Designing an antibody Fv against a DUF6883 domain-containing protein

The target is a DUF6883 domain-containing protein from Acidobacteriota: MKLPNGDKAIVDLAKLLDYCLNPQHPRGRNKARVFASIGIQRAEAEYLRYALLVAAREGEAEPGGATAYGQRYTIDFGLARPSRTVRIRSSWIVRNGEELPRLTSCYVL

The starting Fv, with VH and VL each numbered sequentially, is: VH: QVQLQQSGPELVRPGASVKISCKASGYTLAYYYINWVKQRPGQGLEWIGWINAFKDEIKYNEKFKGKATLTVDKSSSTAFMQLSSLTSEDSAVYFCATQLLAGLRYWGQGTTVTVSS VL: DIVMTQAAFSNPVTLGTSASISCRSSKSLVDSNGDNELYWYLQRPGQSPQLLIYRASNRFSGVPDRFSGSGSGTDFALRISRVEAEDVGVYYCGQDYDTPYTFGTGTKLELK

Predicted structure:
């Protein structure tokens, strides 16, 4: 399915800089290490943010279970790299009482 | 909605050069790999190369090295391909196509180049 | 270079029936993630190519569900159920597994 309101998805840059691409984050450092191995570090955060926004608009979403905080979705997408594609998993939530999906995490598969 | 608008048709003499433009509307080209594809009359598709201005990366099909030169003007969201030393073999429709995620997802309308004496 | 092989013509089809178009690559298109880097494009008469299917089996945005892709490795197929008049054109398979990117020679879908 398409992500609900995916054309208006929210990707907070701080989520990328402070978590997904932060090599010192307790829960995110392994994600950051793998991103760095494919040339995506904090300096590339805006590039990754833009790719996530495109994935939210164009990608195929798999709904997760509803939680006490909202409806979750996963979008797996290929990010084009020279001579190959890197597969990325992104996780999204539409919080209870809100309409727009928000990025919760992303990592290289 | 993503749209790519290419420059109009070109009628040129052998030995000349031509520069084809590809302009995006509704989004920026800054993060995309902009691909160029050749299609001769009644024939299939042939990849020329790509350029990505954000990563400062260019790749050419070896067949087109020295023939094609790819550039991007980030401020105008316009990609360019220059074809040099034109011959009749260069008469074709040339497409730009953008790629950020997997696949050539958005294509320009094509630019016809006709090389005749 | 990876060679992509297609037949020049499909068997002519009646509107509302199904068609199948085959594509074979000279090399496996499976990447290190297990994804097949195989793409299907449609070029309608007088138009530019448009993406239909990415990574062998995923429909691109706005593509009707009557289009489906299948296959893995070196052998791939595009199936069109309930063929409509707007489906007439040339279907190209393409790979971006390795540079140079290459396309099949195209398969023309014809109506009876």
């Amino acid at each position: 399915m398409k992500l609900p309101n995916g054309d208006k998805a929210i990707v907070d840059l701080a989520k990328l800089l402070d978590y997904c691409l932060n090599p010192q984050h307790p829960r995110g450092r392994n994600k950051a290490r793998v991103f760095a191995s494919i040339g995506i570090q904090r300096a590339e955060a805006e590039y990754l943010r833009y790719a996530l926004l495109v994935a939210a608009r164009e990608g195929e979403a798999e709904p997760g279970g509803a939680t006490a905080y909202g409806q979750r979705y996963t979008i797996d997408f290929g990010l084009a790299r020279p001579s190959r594609t890197v597969r990325i998993r992104s996780s999204w939530i539409v919080r209870n009482g809100e309409e727009l999906p928000r990025l919760t995490s992303c990592y290289v598969l | 909605q993503v749209q790519l608008q290419q420059s109009g048709p070109e009628l040129v003499r052998p030995g000349a050069s031509v520069k084809i433009s590809c302009k995006a509307s509704g989004y920026t080209l800054a993060y995309y790999y902009i691909n160029w594809v050749k299609q001769r009359p009644g024939q299939g598709l042939e990849w020329i190369g790509w350029i990505n201005a954000f990563k400062d990366e260019i790749k050419y099909n070896e067949k087109f090295k020295g023939k094609a030169t790819l550039t991007v003007d980030k401020s105008s969201s316009t990609a360019f391909m220059q074809l040099s030393s034109l011959t009749s073999e260069d008469s074709a429709v040339y497409f730009c196509a953008t790629q950020l995620l997997a696949g050539l997802r958005y294509w320009g309308q094509g630019t016809t180049v006709t090389v005749s004496s | 270079d990876i060679v992509m092989t297609q037949a020049a013509f499909s068997n002519p089809v009646t509107l509302g029936t199904s068609a199948s178009i085959s594509c074979r690559s000279s090399k496996s298109l499976v990447d290190s993630n297990g994804d097949n880097e195989l793409y299907w494009y449609l070029q309608r008469p007088g138009q530019s190519p448009q993406l239909l299917i990415y990574r062998a089996s995923n429909r691109f945005s706005g593509v009707p569900d009557r289009f489906s892709g299948s296959g893995s490795g070196t052998d791939f197929a595009l199936r069109i159920s309930r063929v409509e008049a707007e489906d007439v054109g040339v279907y190209y398979c393409g790979q971006d597994y390795d540079t140079p990117y290459t396309f099949g020679t195209g398969t023309k879908l014809e109506l009876k």

All structures and effects on binding here are computed predictions, and none has been tested by experiment.

What happens when the starting design takes VH Y33D and VL N33L/F60W? It ranks far lower. In the parent, VH Y33 rests against target P82, VL N33 grazes target T85, V86, R87 and L109, and VL F60 brushes target E58. The variant cannot be placed reliably on the target, so its contacts are unknown and no single change can be blamed. The starting design remains the parent.

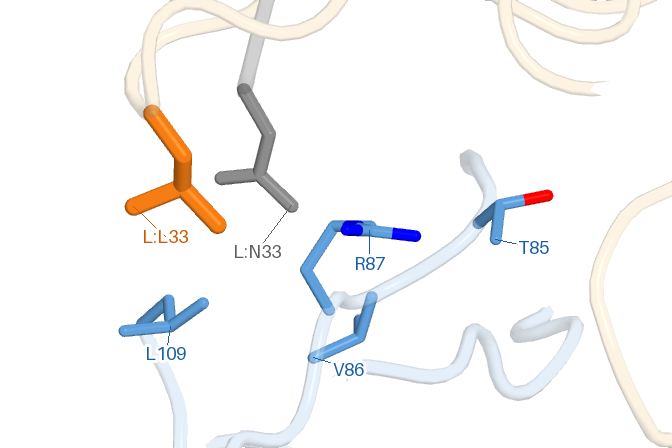
VL N33L is shown near target T85, V86, R87 and L109, with the old side chain gray, the new one orange and target residues blue. Throughout, dashed lines are the polar contacts of just the one model drawn; the text follows the consensus of the predictions, so the two can differ.

How does VH Y33D fare alongside VL V30I/N33D? This variant also ranks far lower, again without a dependable pose. VL V30 has no lasting target contact in the parent. The change shared with the previous round is VH Y33D, so a carboxylate may be a poor neighbor for the nonpolar ring of target P82, though neither round isolates it.

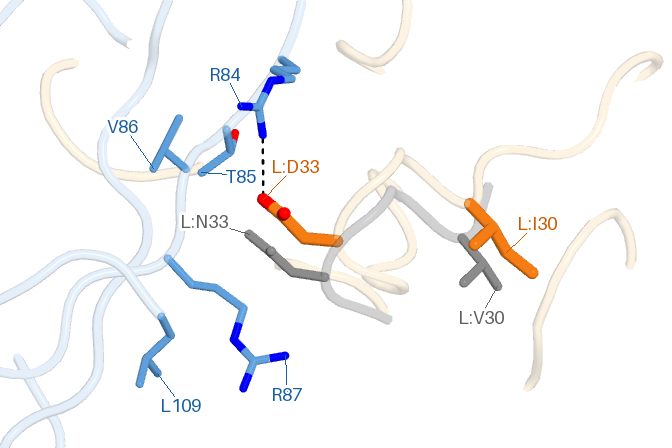
VL V30I/N33D is shown with target R84 through R87 and L109.

What does VH L101R do on its own? It drops the design far down the ranking. The leucine, in CDR-H3, lies against a hydrophobic patch formed by target V54, A55, F77 and L79. No trustworthy complex emerges with arginine, plausibly because burying a charge there is costly.

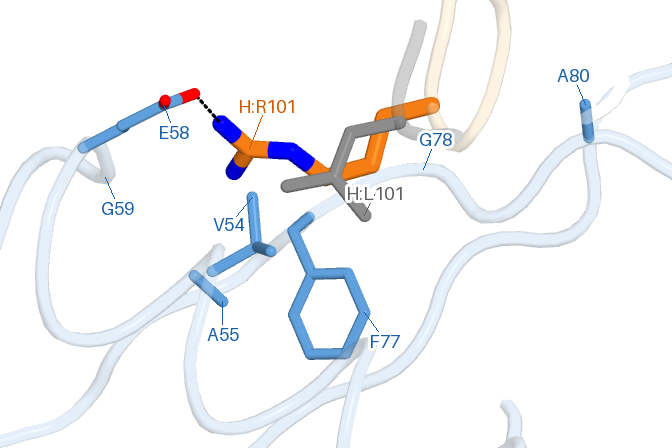
VH L101R is shown among target residues including V54, A55, E58 and F77.

Where does VH Y32W with VL Y39R/R55H land? It ranks far below the parent. Beforehand, VH Y32 leans on target Y50, while VL Y39 skims target T85 and VL R55 skims target F77, G78 and R87. The variant's placement is too uncertain to reveal which change matters.

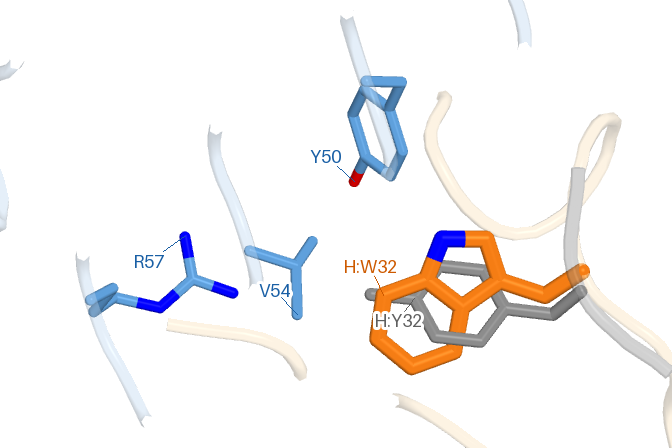
VH Y32W is shown near target Y50, V54 and R57, with the variant laid onto the parent's pose.

What follows from VH L101F/R105Y with VL E37H? The ranking is far lower, and no reliable pose results. These changes replace the leucine on the hydrophobic patch, the arginine that forms a salt bridge with target E58, and the glutamate that hydrogen-bonds to target T85. Any of them could contribute.

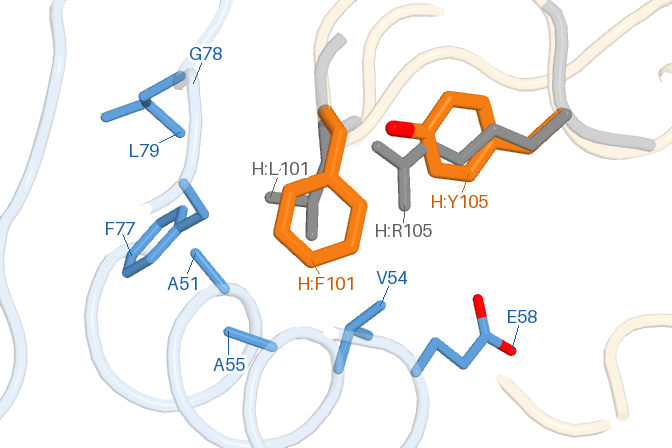
VH L101F/R105Y is shown with target residues including V54, E58, F77 and L79.

How does VH T28P/K55F with VL Y97L compare? It ranks higher and becomes the parent. VH K55 sits close to the like charge of target R81, whereas phenylalanine lies against both R81 and target Y47. Trading repulsion for packing is a likely explanation, though it is not tested alone. VH P28 keeps the contact with target Y50, and VL L97 still only grazes target S83.

Elsewhere, VH Y32 gains a hydrogen bond to target Y50, VH Y33 reaches target A80, and VH E57 forms a salt bridge with target R81. Hydrogen bonds from VL E37 to target T85 and from VL S61 to target K2 disappear.

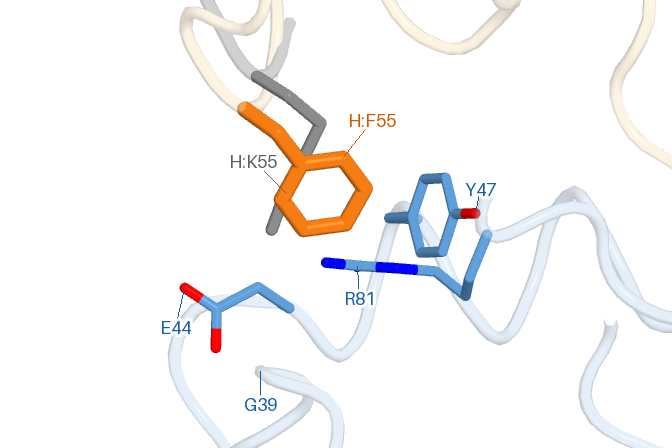
VH K55F is shown with target G39, E44, Y47 and R81.

What if this parent takes VH W50I/F55E/Y106A? The result ranks far lower. VH I50 still meets target P82, but VH E55 loses the packing on target Y47 and R81, and VH A106 gives up the hydrogen bond and packing with target E58. New contacts from VH K59 and VL Y101 to target P82 apparently do not make up for the missing rings.

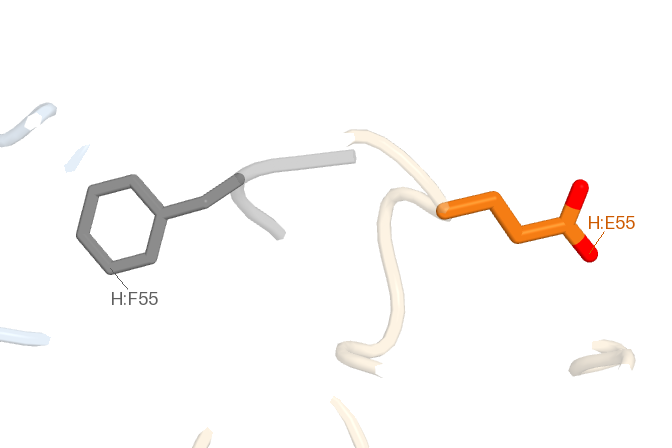
VH F55E is shown with the parent laid onto the new pose and no target residue near enough to draw.

What is the effect of VH F54Y with VL E37Y/F60L? The design ranks about level with the parent, which is kept. VH Y54 stays against target E44 and Y47 and adds a hydrogen bond to the backbone of target A43. VL Y37 settles on target T85 and bonds to its backbone, while VL L60 loses contact with target E58. The gains and the loss may cancel, or each may matter little.

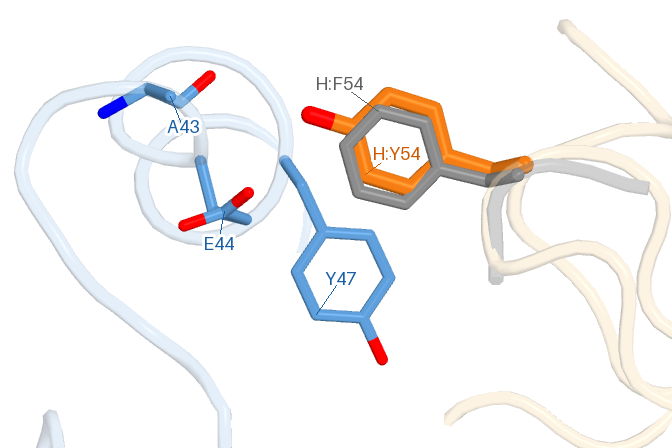
VH F54Y is shown with target A43, E44 and Y47.

How does VH P28A/Y31F/Y106F perform? It ranks lower. VH A28 still touches target Y50 and adds a hydrogen bond through its own backbone, and VH F31 covers target E46 as well as Y47 and Y50. VH F106 stays against target E58 but lacks the hydroxyl that bonded to it, a plausible source of the decline.

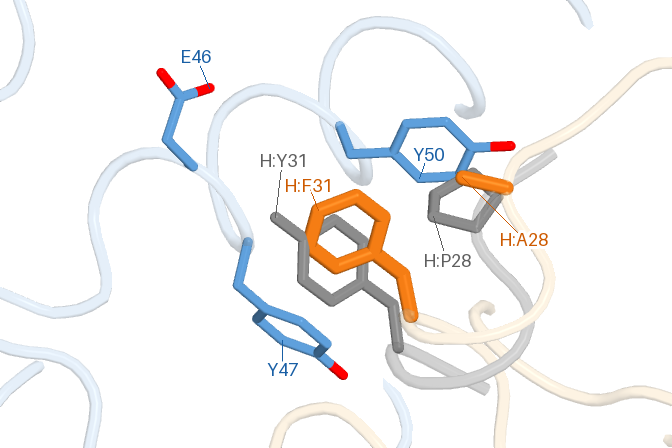
VH P28A/Y31F is shown with target E46, Y47 and Y50.

And what of VH Y31F/Y32V/Y106F? This too ranks below the parent. VH F31 packs as in the previous round, but the short VH V32 loses both packing and hydrogen bonding with target Y50, and VH F106 hardly reaches target E58. These losses seem to outweigh a new hydrogen bond from VH N52 to target Y47 and contact between VH F55 and target E44.

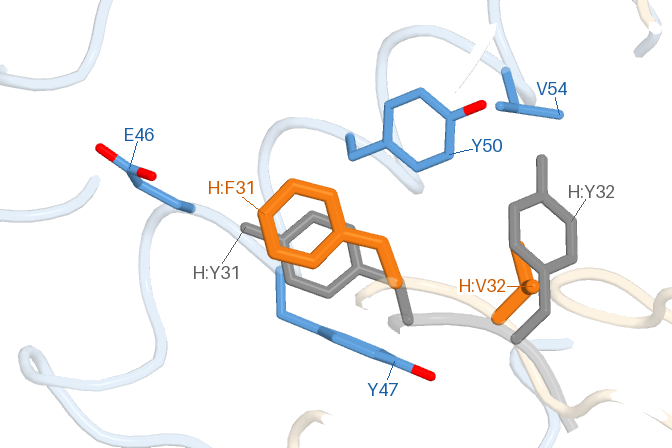
VH Y31F/Y32V is shown with target E46, Y47, Y50 and V54.

What does the single change VH E57S bring? It ranks higher and is carried forward. The salt bridge to target R81 is gone, the serine only brushes target P82, and VL S61 gains contact with target E58. The contacts do not readily explain this, but they show that a modeled salt bridge need not be worth keeping.

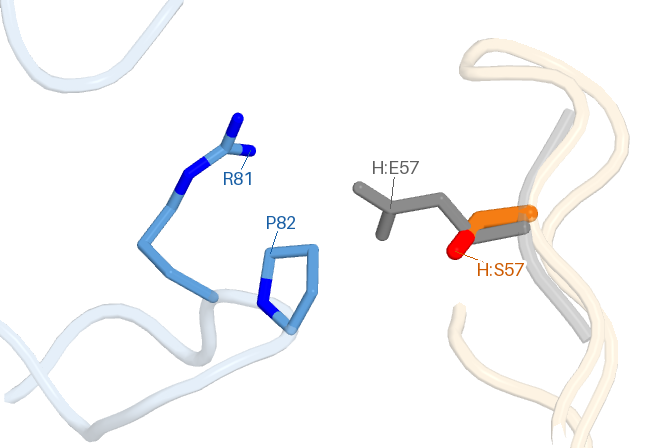
VH E57S is shown with target R81 and P82.

Where does VH Y33L with VL N33D/D98E place? It ranks higher and becomes the parent. VL N33 only skims the target, whereas D33 forms a salt bridge with target R84, packs against target R87 and makes backbone-mediated hydrogen bonds with it. An acid suits this basic strand and may drive the gain, although the same change ranks far lower alongside VH Y33D and VL V30I.

Meanwhile, VH L33 gives up most of the tyrosine's packing on target A80, R81 and P82, and VL E98 stays off the target. Contacts of VH L101 with target L79 and VL S61 with target E58 are also lost.

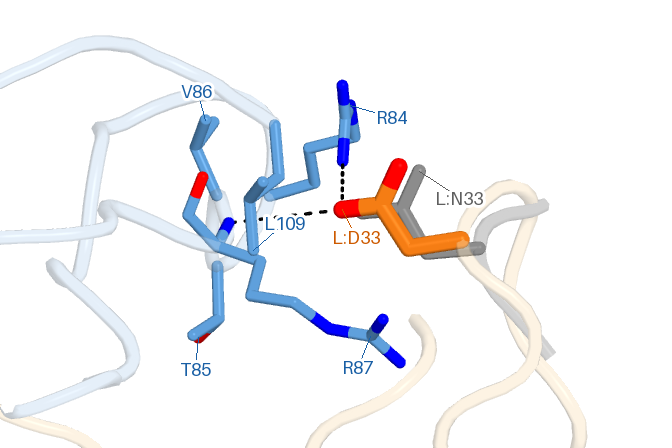
VL N33D is shown with target R84 through R87 and L109.

What comes of VH L33Q/F55M with VL S32D? The variant ranks far lower. VH F55 spans target E44, Y47 and R81, but methionine leaves them for target P82. VH Q33 and VL D32 remain marginal contacts, so loss of the flat aromatic face is the likeliest cause.

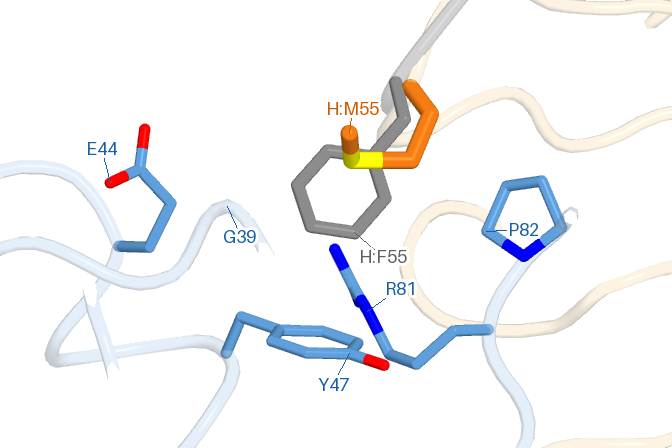
VH F55M is shown with target G39, E44, Y47, R81 and P82.

How does the design respond to VH L101M alone? It ranks far lower. Methionine meets the same target V54, A55 and F77, and VH L100 gains target L79. However, VL D33 loses its hydrogen bonds with target R87, and VL F60 leaves target E58. The branched shape of leucine may help seat the whole Fv, so hydrophobicity alone appears insufficient.

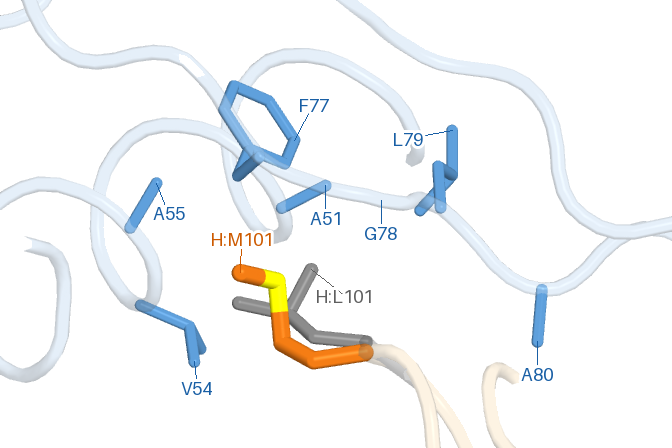
VH L101M is shown among target residues including V54, A55, F77 and L79.

What about VH Y32M with VL G34Q/D35E? The ranking is lower. VH M32 loses the packing and hydrogen bond with target Y50, and VL Q34 makes no lasting contact. VL E35 keeps the salt bridge to target R87 and adds packing, but VH L100 leaves target V54 and the VL D33 backbone no longer bonds to R87. Each replacement of VH Y32 so far accompanies a decline, though always with other changes.

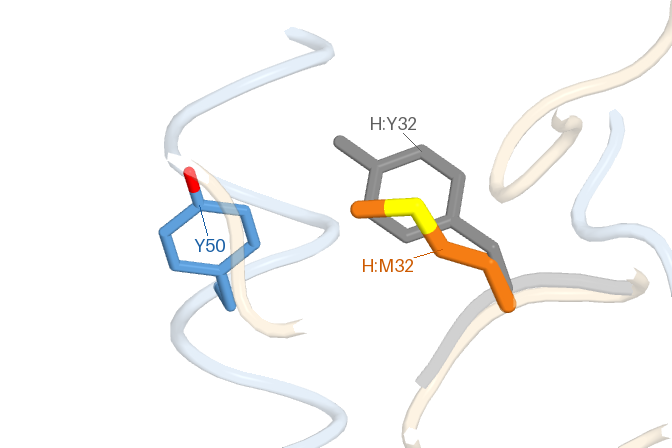
VH Y32M is shown with target Y50.

What results from VH P28T/I34V/F54Y? The ranking is essentially unchanged, and the parent stays. VH T28 keeps contact with target Y50 and adds a backbone hydrogen bond, while VH V34 stays off the target. VH Y54 again bonds to the backbone of target A43, and VH Y31 loses target E46. The added hydrogen bonds bring no evident net benefit.

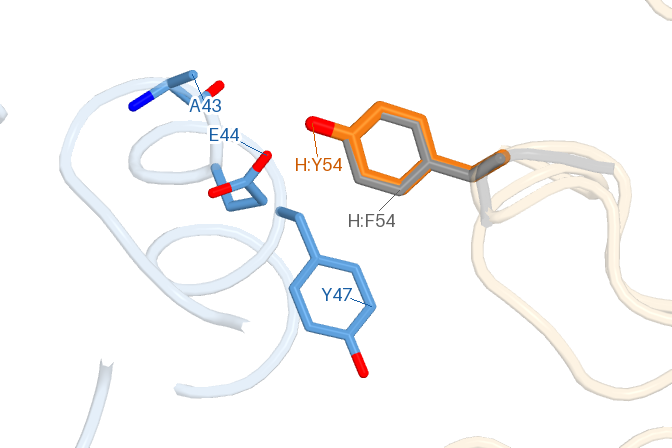
VH F54Y is shown beside target A43, E44 and Y47.

The best design carries VH T28P/Y33L/K55F/E57S and VL N33D/Y97L/D98E. It ranks far higher than the start and has a confidently predicted interface.

Its sequence is: VH: QVQLQQSGPELVRPGASVKISCKASGYPLAYYLINWVKQRPGQGLEWIGWINAFFDSIKYNEKFKGKATLTVDKSSSTAFMQLSSLTSEDSAVYFCATQLLAGLRYWGQGTTVTVSS VL: DIVMTQAAFSNPVTLGTSASISCRSSKSLVDSDGDNELYWYLQRPGQSPQLLIYRASNRFSGVPDRFSGSGSGTDFALRISRVEAEDVGVYYCGQDLETPYTFGTGTKLELK

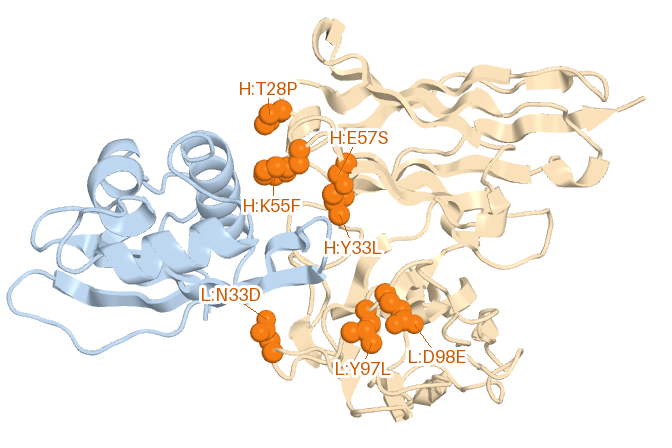
The whole complex is shown with the target pale blue, the binder pale orange and side chains that differ from the start as orange spheres.

The predictions favor a hydrophobic CDR-H3 center, with VH L100 against target Y47, Y50, A51 and V54, and VH L101 against target V54, A55 and F77. The backbones of VH L100 and A102 pair with target A80 and G78. Around this center they favor aromatic rings: VH Y31 and Y32 at target Y50, phenylalanine or tyrosine at VH 54, and VH F55 across target E44, Y47 and R81. The favored polar partners are VH R105 and Y106 for target E58, and the acids VL D33 and D35 for target R84 and R87. Serine is preferred to glutamate at VH 57.

The clearest changes to avoid are arginine and methionine at VH 101. With less certainty, since the changes come in groups, the predictions also disfavor aspartate at VH 33, a nonaromatic residue at VH 55, and loss of tyrosine at VH 32 or VH 106.